# Designing a minibinder against a Clostridium gasigenes sigma factor

A tryptophan stands out at one end of this binding site, in a hydrophobic patch that gives way to asparagine, glutamine and acidic side chains farther along the same helix. The target is an ECF-subfamily RNA polymerase sigma-70 factor from Clostridium gasigenes, and the binder is a helical protein of 94 residues.

Target sequence: MNEKELIQGLKDGKEKYLYILIDHYGKLFHGIIKSVLCSSHEESFIDQCYNDVILTIWFNIKKYDENKGPFKNWLISLIRFKSIDFKRSCNKMYRNEVLSPNLEDSCNILSEIIKTEEKAELIKAIESLDEIDREVFKLRFLEESTIDDISSKLKISKSTVYTRISRGKIKLKNIIEGVTL

Starting binder: GREVRRLIREIERLLREFARDLREVAGFGDEEAYRKYSRILAQLRRWFGAPLRARRAGASDAEVEYMLRFVLFLVKRELRKIRRYLARMRAAHA

Folding the sequences together gives this model.
Amino acid sequence: MNEKELIQGLKDGKEKYLYILIDHYGKLFHGIIKSVLCSSHEESFIDQCYNDVILTIWFNIKKYDENKGPFKNWLISLIRFKSIDFKRSCNKMYRNEVLSPNLEDSCNILSEIIKTEEKAELIKAIESLDEIDREVFKLRFLEESTIDDISSKLKISKSTVYTRISRGKIKLKNIIEGVTL
Amino acid sequence: GREVRRLIREIERLLREFARDLREVAGFGDEEAYRKYSRILAQLRRWFGAPLRARRAGASDAEVEYMLRFVLFLVKRELRKIRRYLARMRAAHA
């Protein structure tokens, strides 16, 4: 299967290319999702996360730009980001099943797709930073670590963490809004 | 349009089949599987609701069909998975 044909088929809304997407990338999707949803109580949520990933690809494929990078890298970034975001929902749903029956997070799917696209671009931009800035932003943005935790983990001062966050926000804004601006 | 109505009817039929299969899951007493497939059914119903709301709000047939074809794809996929699970459970309890 030609990758360009797969991408165009998805952009054209031809659902047979969803089967082809899964045939070619399904093990990659599962592997990434499983690496994030790795706890025993998270295992039963893997299929829901997988479905969210496929949904996100379907509704965001028209925004994939081959000039910004390879399709596989776009997929990996999107899947990782979506899985991390889903992990928070997964833990909330688990607690609600045990503590509060019949509560579901039903109203945010489309808004999360939009936010996921923005977050996927942010993850890609973070990966383009130098090593220390990259680690600071991964901890801050993806793991929601406090400044104190980041300082401790990376063995840099809190002042250095603040400075790198402040400067890195400017770098990320420029990358996301485009050098072509 | 005619294709939108066809897709809606097919998805509704398959979701009813999934709900029936989910009741059979409950019969085996596997609480974790029951909760899992219940969440999946709820997820599918939520996503089915989105194109229906878009249609009522005046979205084009093309937009609604795009959403429904995705939903149909997932409902079919999940129906095959719950049926494979049930086949294993029937064999194990034969």
């Amino acid at each position: 299967m030609n990758e360009k044909e797969l991408i165009q088929g998805l952009k054209d809304g031809k659902e047979k290319y969803l089967y082809i997407l899964i045939d070619h990338y399904g093990k990659l999707f599962h592997g990434i999702i499983k690496s994030v949803l790795c706890s025993s109580h998270e295992e039963s949520f893997i299929d829901q996360c997988y479905n969210d990933v496929i949904l996100t690809i379907w509704f965001n494929i028209k925004k994939y730009d081959e000039n910004k990078g390879p399709f596989k890298n776009w997929l990996i970034s999107l899947i990782r980001f979506k899985s991390i975001d889903f992990k928070r929902s997964c833990n909330k749903m688990y607690r609600n099943e045990v503590l509060s029956p019949n509560l579901e997070d039903s109203c945010n799917i489309l808004s999360e797709i939009i936010k996921t696209e923005e977050k996927a671009e942010l993850i890609k931009a973070i990966e383009s930073l130098d090593e220390i800035d990259r680690e600071v932003f991964k901890l801050r943005f993806l793991e929601e670590s406090t400044i104190d935790d980041i300082s401790s983990k990376l063995k840099i001062s809190k002042s250095t963490v603040y400075t790198r966050i402040s400067r890195g926000k400017i770098k990320l804004k420029n990358i996301i809004e485009g050098v072509t601006l | 349009g005619r294709e939108v109505r066809r897709l809606i009817r097919e998805i509704e039929r398959l979701l009813r089949e999934f709900a029936r299969d989910l009741r059979e899951v409950a019969g085996f007493g596997d609480e974790e599987a029951y909760r899992k497939y219940s969440r999946i059914l709820a997820q599918l119903r939520r996503w089915f609701g989105a194109p229906l709301r878009a249609r009522r709000a005046g979205a084009s047939d093309a937009e609604v069909e795009y959403m429904l074809r995705f939903v149909l794809f997932l409902v079919k996929r999940e129906l095959r998975k719950i049926r494979r699970y049930l086949a294993r459970m029937r064999a194990a309890h034969a």

Every structure and binding outcome here comes from prediction, and none has been measured.

At the start, the binder's second helix runs past target S44, D47, Q48 and N51, while its third covers the patch around target L18, L55, W58 and F59. All edits are to the binder. Each variant is made from, and compared with, the parent sequence, meaning the best design so far.

1. How does R69H change affinity for the target? It probably leaves it unchanged. In the binder's third helix, R69 rests against target E15 and forms a salt bridge with it, whereas histidine offers a hydrogen bond. The charge pair appears to be worth little more than a polar contact here. The edit is not kept.

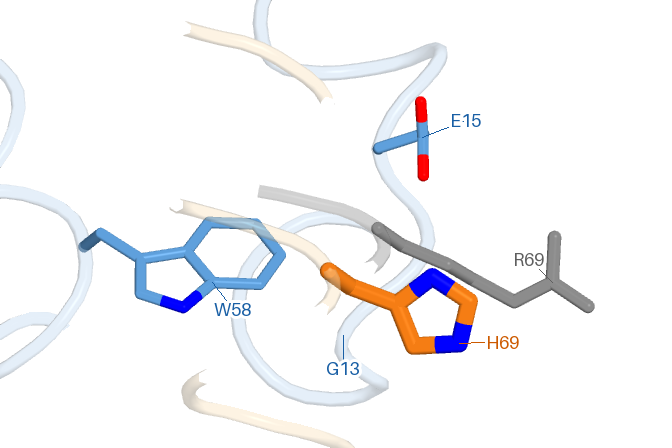
Binder edit R69H, with the old side chain in gray, the new one in orange, and target G13, E15 and W58 in blue. Throughout, dashed lines are the polar contacts of just the one model drawn; the discussion ignores those that don't recur across predictions.

2. Is the variant with E78H and K81R worth pursuing for binding? No, it is predicted to bind far worse. Both third-helix positions keep their partners: H78 hydrogen-bonds to target N51, now also pressing against it, and R81 pairs with target D47. However, the binder shifts, and its R39 loses a hydrogen bond to target Q48. Bulkier side chains may unsettle this polar cluster, though neither edit can be blamed alone. Both are dropped.

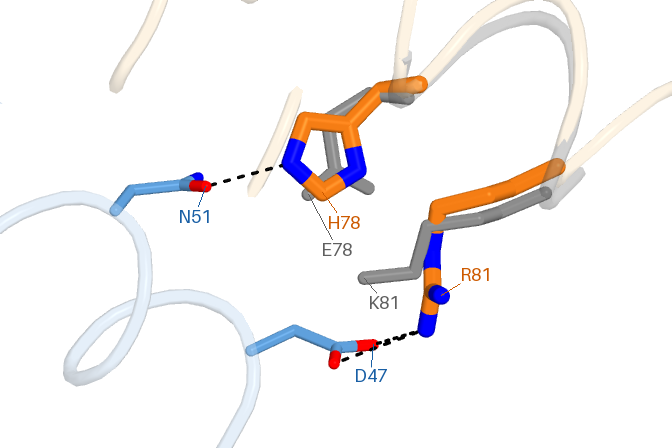
Binder edits E78H and K81R beside target D47 and N51.

3. What does Q43G do to complex formation? Complex formation is predicted to be strongly disfavoured. From the second helix, binder Q43 lies against target Q48 and hydrogen-bonds to its backbone and to target N51. With glycine, the binder cannot be placed reliably, so there are no new contacts to interpret. Removing the amide probably costs those bonds, and glycine may also loosen the helix. The parent sequence stands.

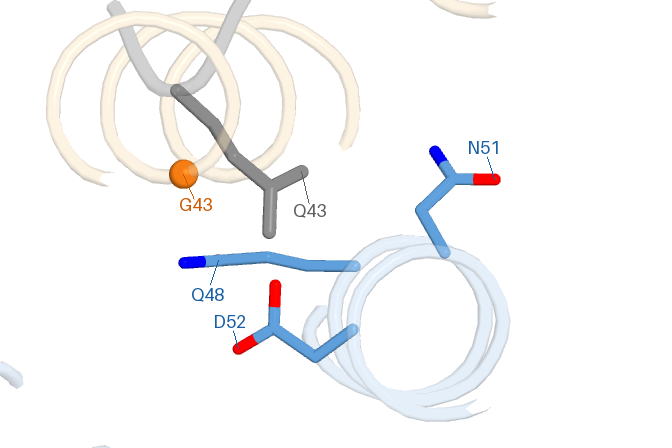
Binder edit Q43G with target Q48, N51 and D52.

4. Does A50P raise binding? It doesn't; predicted binding is flat. Binder A50, in the second helix, only grazes target L110, and proline finds no lasting contact. The binder moves without apparent cost, which suggests that this position matters little to the interface, even given proline's tendency to disturb helices. Alanine stays.

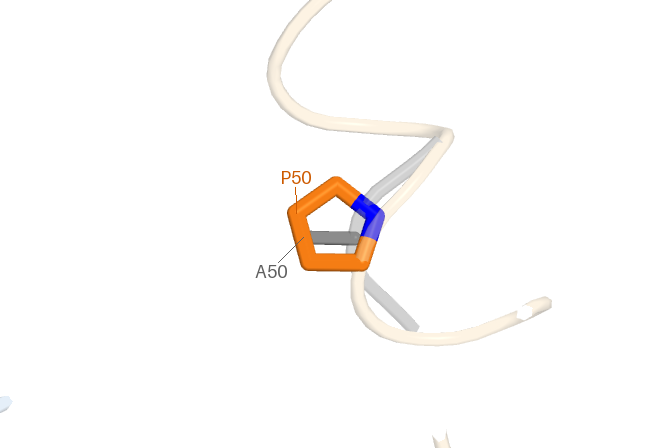
Binder edit A50P, with the old binder overlaid on the new pose and no target residue near enough to draw.

5. Is the variant with R39K and A50G predicted to strengthen or weaken binding? It is predicted to weaken it. In the second helix, binder R39 hydrogen-bonds to target S44 and Q48 and forms a salt bridge with target E97. Lysine retains only the packing against target F45 and Q48, and new contacts from binder I40 in the shifted complex do not make up the difference. Since position 50 hardly engages the target with either residue, the likelier cause is loss of arginine's branched guanidinium group, which can bond to several partners at once. Neither edit is kept.

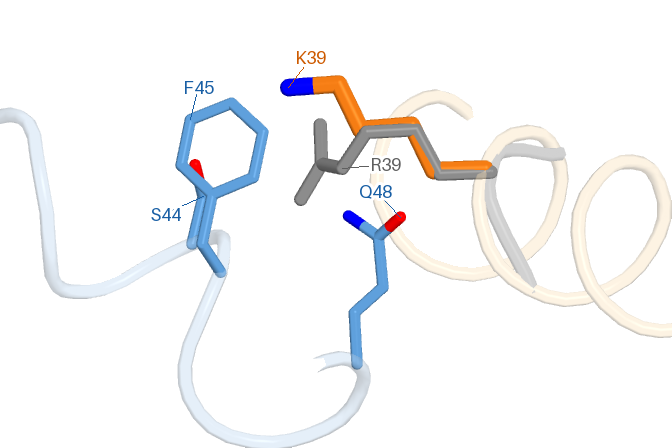
Binder edit R39K near target S44, F45 and Q48, with the old binder overlaid on the new pose.

6. How does R46Y change affinity? It is expected to stay about the same. Binder R46, in the second helix, only brushes target D105 and I109, and tyrosine makes no consistent contact once the binder resettles. There seems to be little to lose here, and the ring adds nothing evident. The parent sequence is retained.

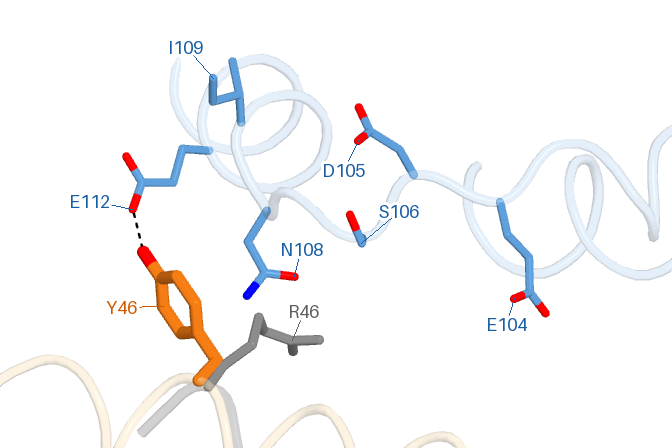
Binder edit R46Y with nearby target residues, including D105, I109 and E112.

7. Is the variant with R35I and R39V worth pursuing? No, its modelled binding is much worse. In the second helix, I35 loses arginine's faint touch on target E97. Binder V39 reaches only target F45, giving up the hydrogen bonds and salt bridge, and the pose changes. The edits are not separated, but the result fits a need for arginine's reach and polar tip at 39. Both are discarded.

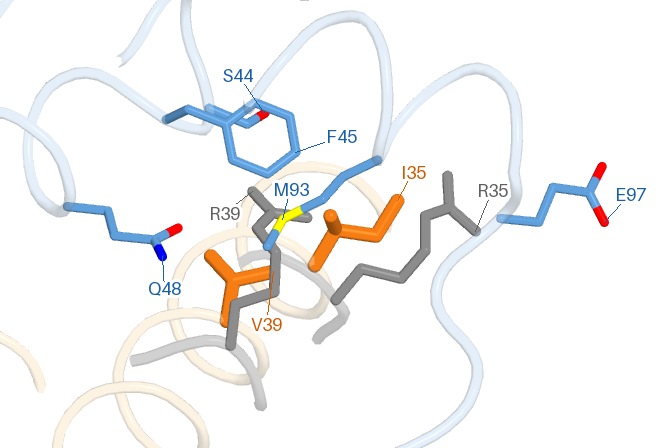
Binder edits R35I and R39V with target S44, F45, Q48, M93 and E97.

8. What do W47S and E78N together do to complex formation? Complex formation is predicted to be favoured. In the second helix, binder W47 lies across target N51, D52, L55 and I109, whereas serine just skims target L55. Binder N78 preserves the hydrogen bond to target N51. As the binder shifts, its K36 and K81 pack against target D47 and its Q43 against target N51, although its R39 no longer packs against target E97. Removing a bulky ring may let the polar cluster settle, and removing a negative charge may suit the acidic surroundings, but the credit cannot be divided. Both edits enter the parent sequence.

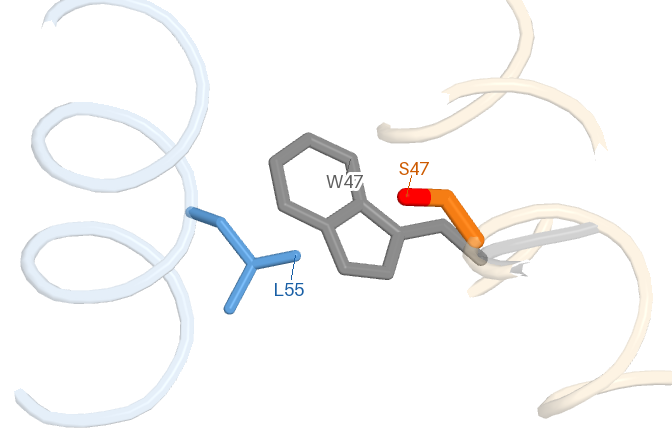
Binder edit W47S beside target L55, with the old binder overlaid on the new pose.

9. Does A26G strengthen or weaken binding? Neither; predicted binding stays about the same. This first-helix position has no persistent contact with the target as alanine or glycine. A salt bridge appears between binder R35 and target E97, without evident benefit. The edit is not carried forward.

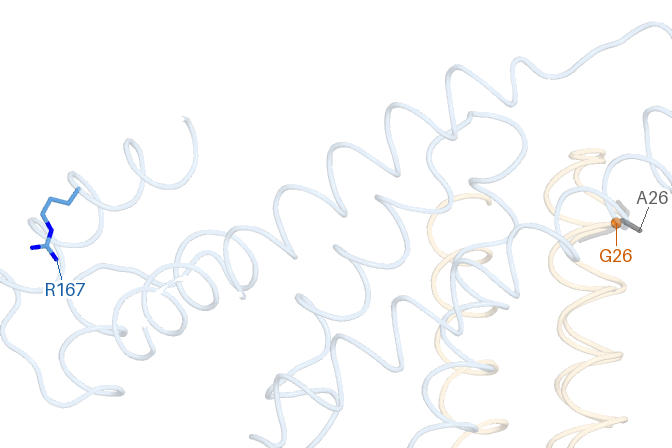
Binder edit A26G with target R167.

10. How does Y66R change affinity? It probably makes little difference. In the third helix, binder Y66 sits against target G13, W58 and F59 and hydrogen-bonds to the backbone of that tryptophan. Arginine, in a shifted pose, loses target F59 but keeps the rest. Its long stem and hydrogen-bonding tip apparently stand in for the tyrosine. The parent sequence keeps Y66.

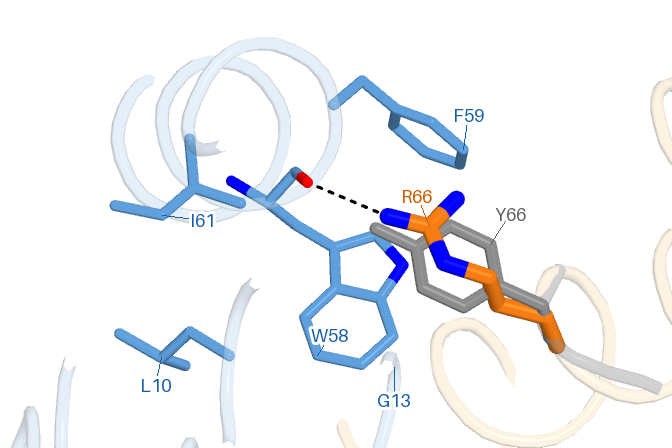
Binder edit Y66R among target L10, G13, W58, F59 and I61.

11. Is the F73L variant worth pursuing for binding? No, it is predicted to bind far worse. From the third helix, binder F73 spans target L18, Y19, I22 and I54, while leucine reaches only the first two. The binder moves, and its Y66 and F70 both lose touch with target F59, despite some new contacts elsewhere. A broad aromatic ring seems to seat the helix in a way that leucine cannot. The edit is dropped.

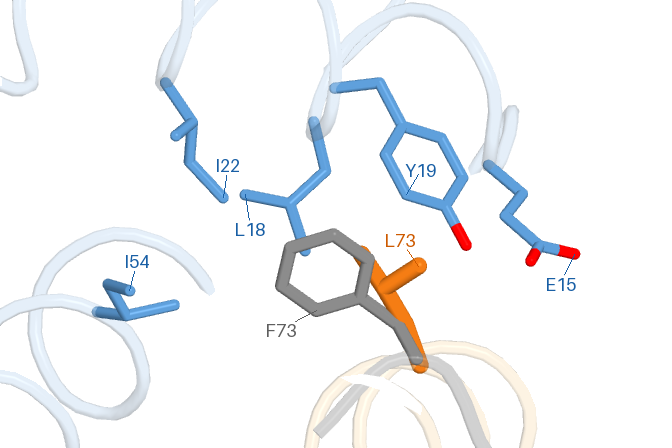
Binder edit F73L facing target E15, L18, Y19, I22 and I54.

12. What do F70M and F73Y do to complex formation? They are predicted to leave it unaffected. In the third helix, binder M70 keeps phenylalanine's contacts with target L18, I54, L55 and W58 but loses target F59. Binder Y73 loses target I22, and binder L74 gains target I54 and L55 as the pose adjusts. Because leucine and tyrosine at 73 both miss target I22, the ring and its reach to target I54 may matter more, although the paired edits could offset each other. Neither is kept.

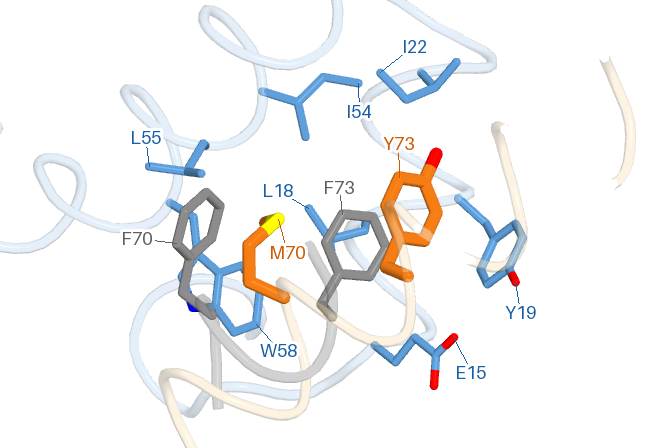
Binder edits F70M and F73Y with target residues including L18, Y19, I22, I54 and W58.

13. Do R35F and Q43Y raise binding? They don't; they lower predicted binding sharply. Binder F35 loses a marginal contact with target E97. Binder Y43 still touches target N51 and hydrogen-bonds to target D52, but the pose shifts and glutamine's bonds to target N51 and the target Q48 backbone are gone. Taken with Q43G, this points to the amide at 43 as the more likely loss. The parent sequence stands.

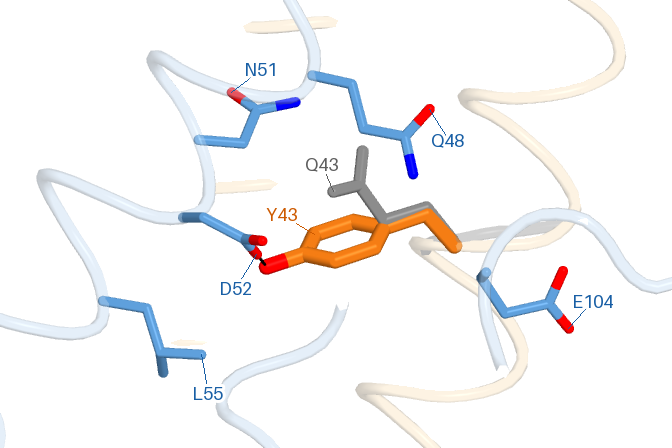
Binder edit Q43Y near target Q48, N51, D52 and L55, with the old binder overlaid on the new pose.

14. Does R69H strengthen or weaken binding now that the parent sequence carries S47 and N78? Neither; computed binding is about the same. Histidine again trades the salt bridge with target E15 for a hydrogen bond. Binder Y66 picks up target K62 and binder F73 picks up target E15, to no clear advantage. Position 69 appears tolerant in both backgrounds, and arginine stays.

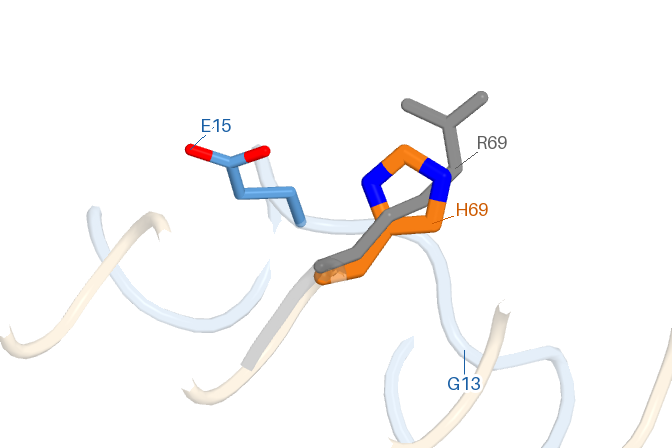
Binder edit R69H beside target G13 and E15.

15. How do G27T and Y34E change affinity? They probably leave it unchanged. Binder position 27 lies in the first helix and 34 in the second, and neither holds a stable contact with the target before or after. That may explain why the edits matter little even though the binder moves. Neither is retained.

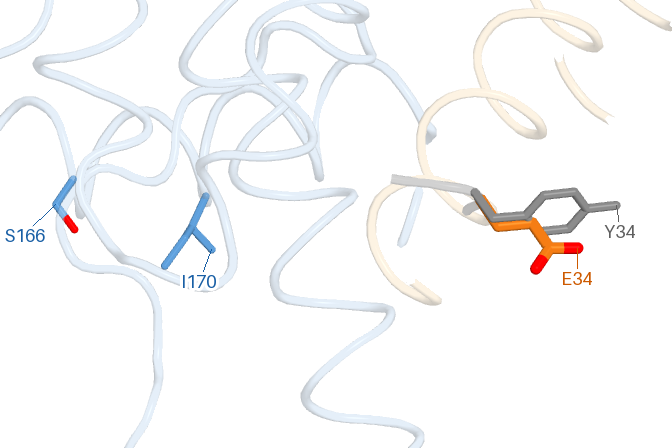
Binder edit Y34E with target S166 and I170.

16. Is the F70V variant worth pursuing for binding? Yes, it is predicted to bind better. Valine gives up target I54 but still meets target L18, L55, W58 and F59. Binder Y66 gains a hydrogen bond to the backbone of target L10 and packing against target K62. Binder F73 now touches target E15, while binder R69 loses its salt bridge there. A compact hydrophobic side chain may fit this patch more comfortably than a ring. The added packing is unlikely to be the whole reason, since it also appears with R69H. F70V joins the parent sequence.

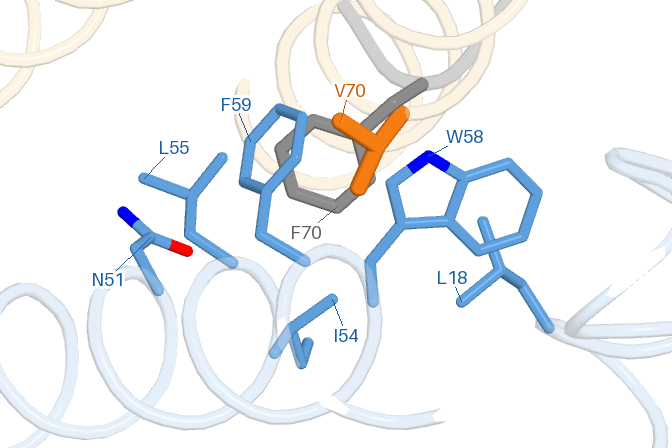
Binder edit F70V among target L18, N51, I54, L55, W58 and F59.

17. What does R35N do to complex formation? It is predicted to have little effect. Binder R35 leans on target E97 in the parent sequence, and asparagine lets that contact go. The contact thus looks dispensable, which supports the inference that the earlier paired edits involving position 35 suffer mainly at 39 and 43. The edit is not kept.

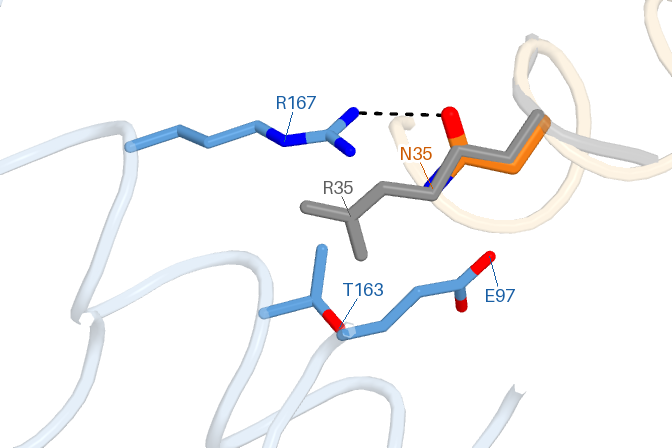
Binder edit R35N with target E97, T163 and R167, the old binder overlaid on the new pose.

18. Does L72F raise binding? It doesn't; modelled binding is flat. In the third helix, binder L72 scarcely reaches target E15, while phenylalanine packs against it. Binder R69 regains its salt bridge and touches target W58, and binder K76 hydrogen-bonds to target Y19. The contacts do not explain why these additions bring no gain. The parent sequence is unchanged.

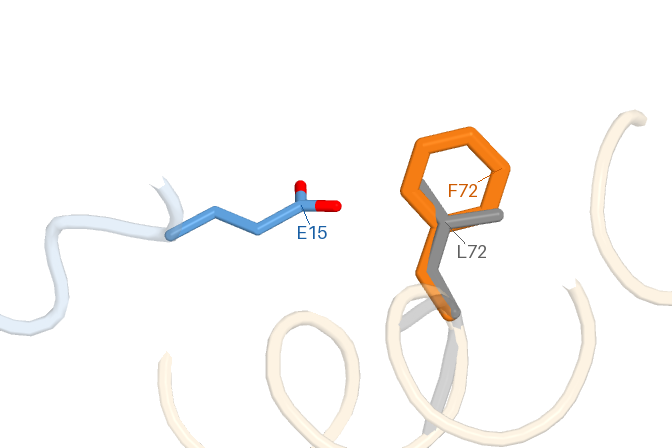
Binder edit L72F beside target E15, with the old binder overlaid on the new pose.

The best design overall is variant 16, carrying W47S, E78N and F70V. It is predicted to bind far better than the starting binder, and its interface is modelled with confidence.

Final binder: GREVRRLIREIERLLREFARDLREVAGFGDEEAYRKYSRILAQLRRSFGAPLRARRAGASDAEVEYMLRVVLFLVKRNLRKIRRYLARMRAAHA

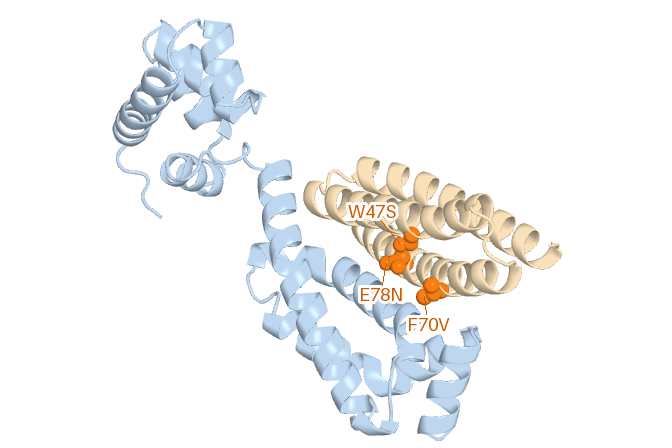
The whole final complex, with the target in pale blue, the binder in pale orange, and the side chains changed by W47S, E78N and F70V as orange spheres.

On the polar side of the site, the predictions favour arginine at binder position 39, reaching target S44, Q48 and E97, and glutamine at 43, bonding to target Q48, N51 and D52. Binder lysines at 36 and 81 pair with target D47. A small serine at binder 47 and a neutral asparagine at 78 are favoured as a pair.

On the hydrophobic side, they favour a compact valine at binder 70 and an aromatic ring at 73, the latter lying over target L18, Y19 and I54. Binder M67 and L74 add packing, though neither is varied. At binder 66, either tyrosine or arginine can lie against target W58 and bond to its backbone.

The predictions argue against glycine at binder 43 and leucine at 73. Less directly, because the evidence comes from paired edits, they disfavour lysine or valine at 39, tyrosine at 43, and histidine at 78 combined with arginine at 81. Extra contacts around target E15 and edits at the fringe of the interface offer little expected gain.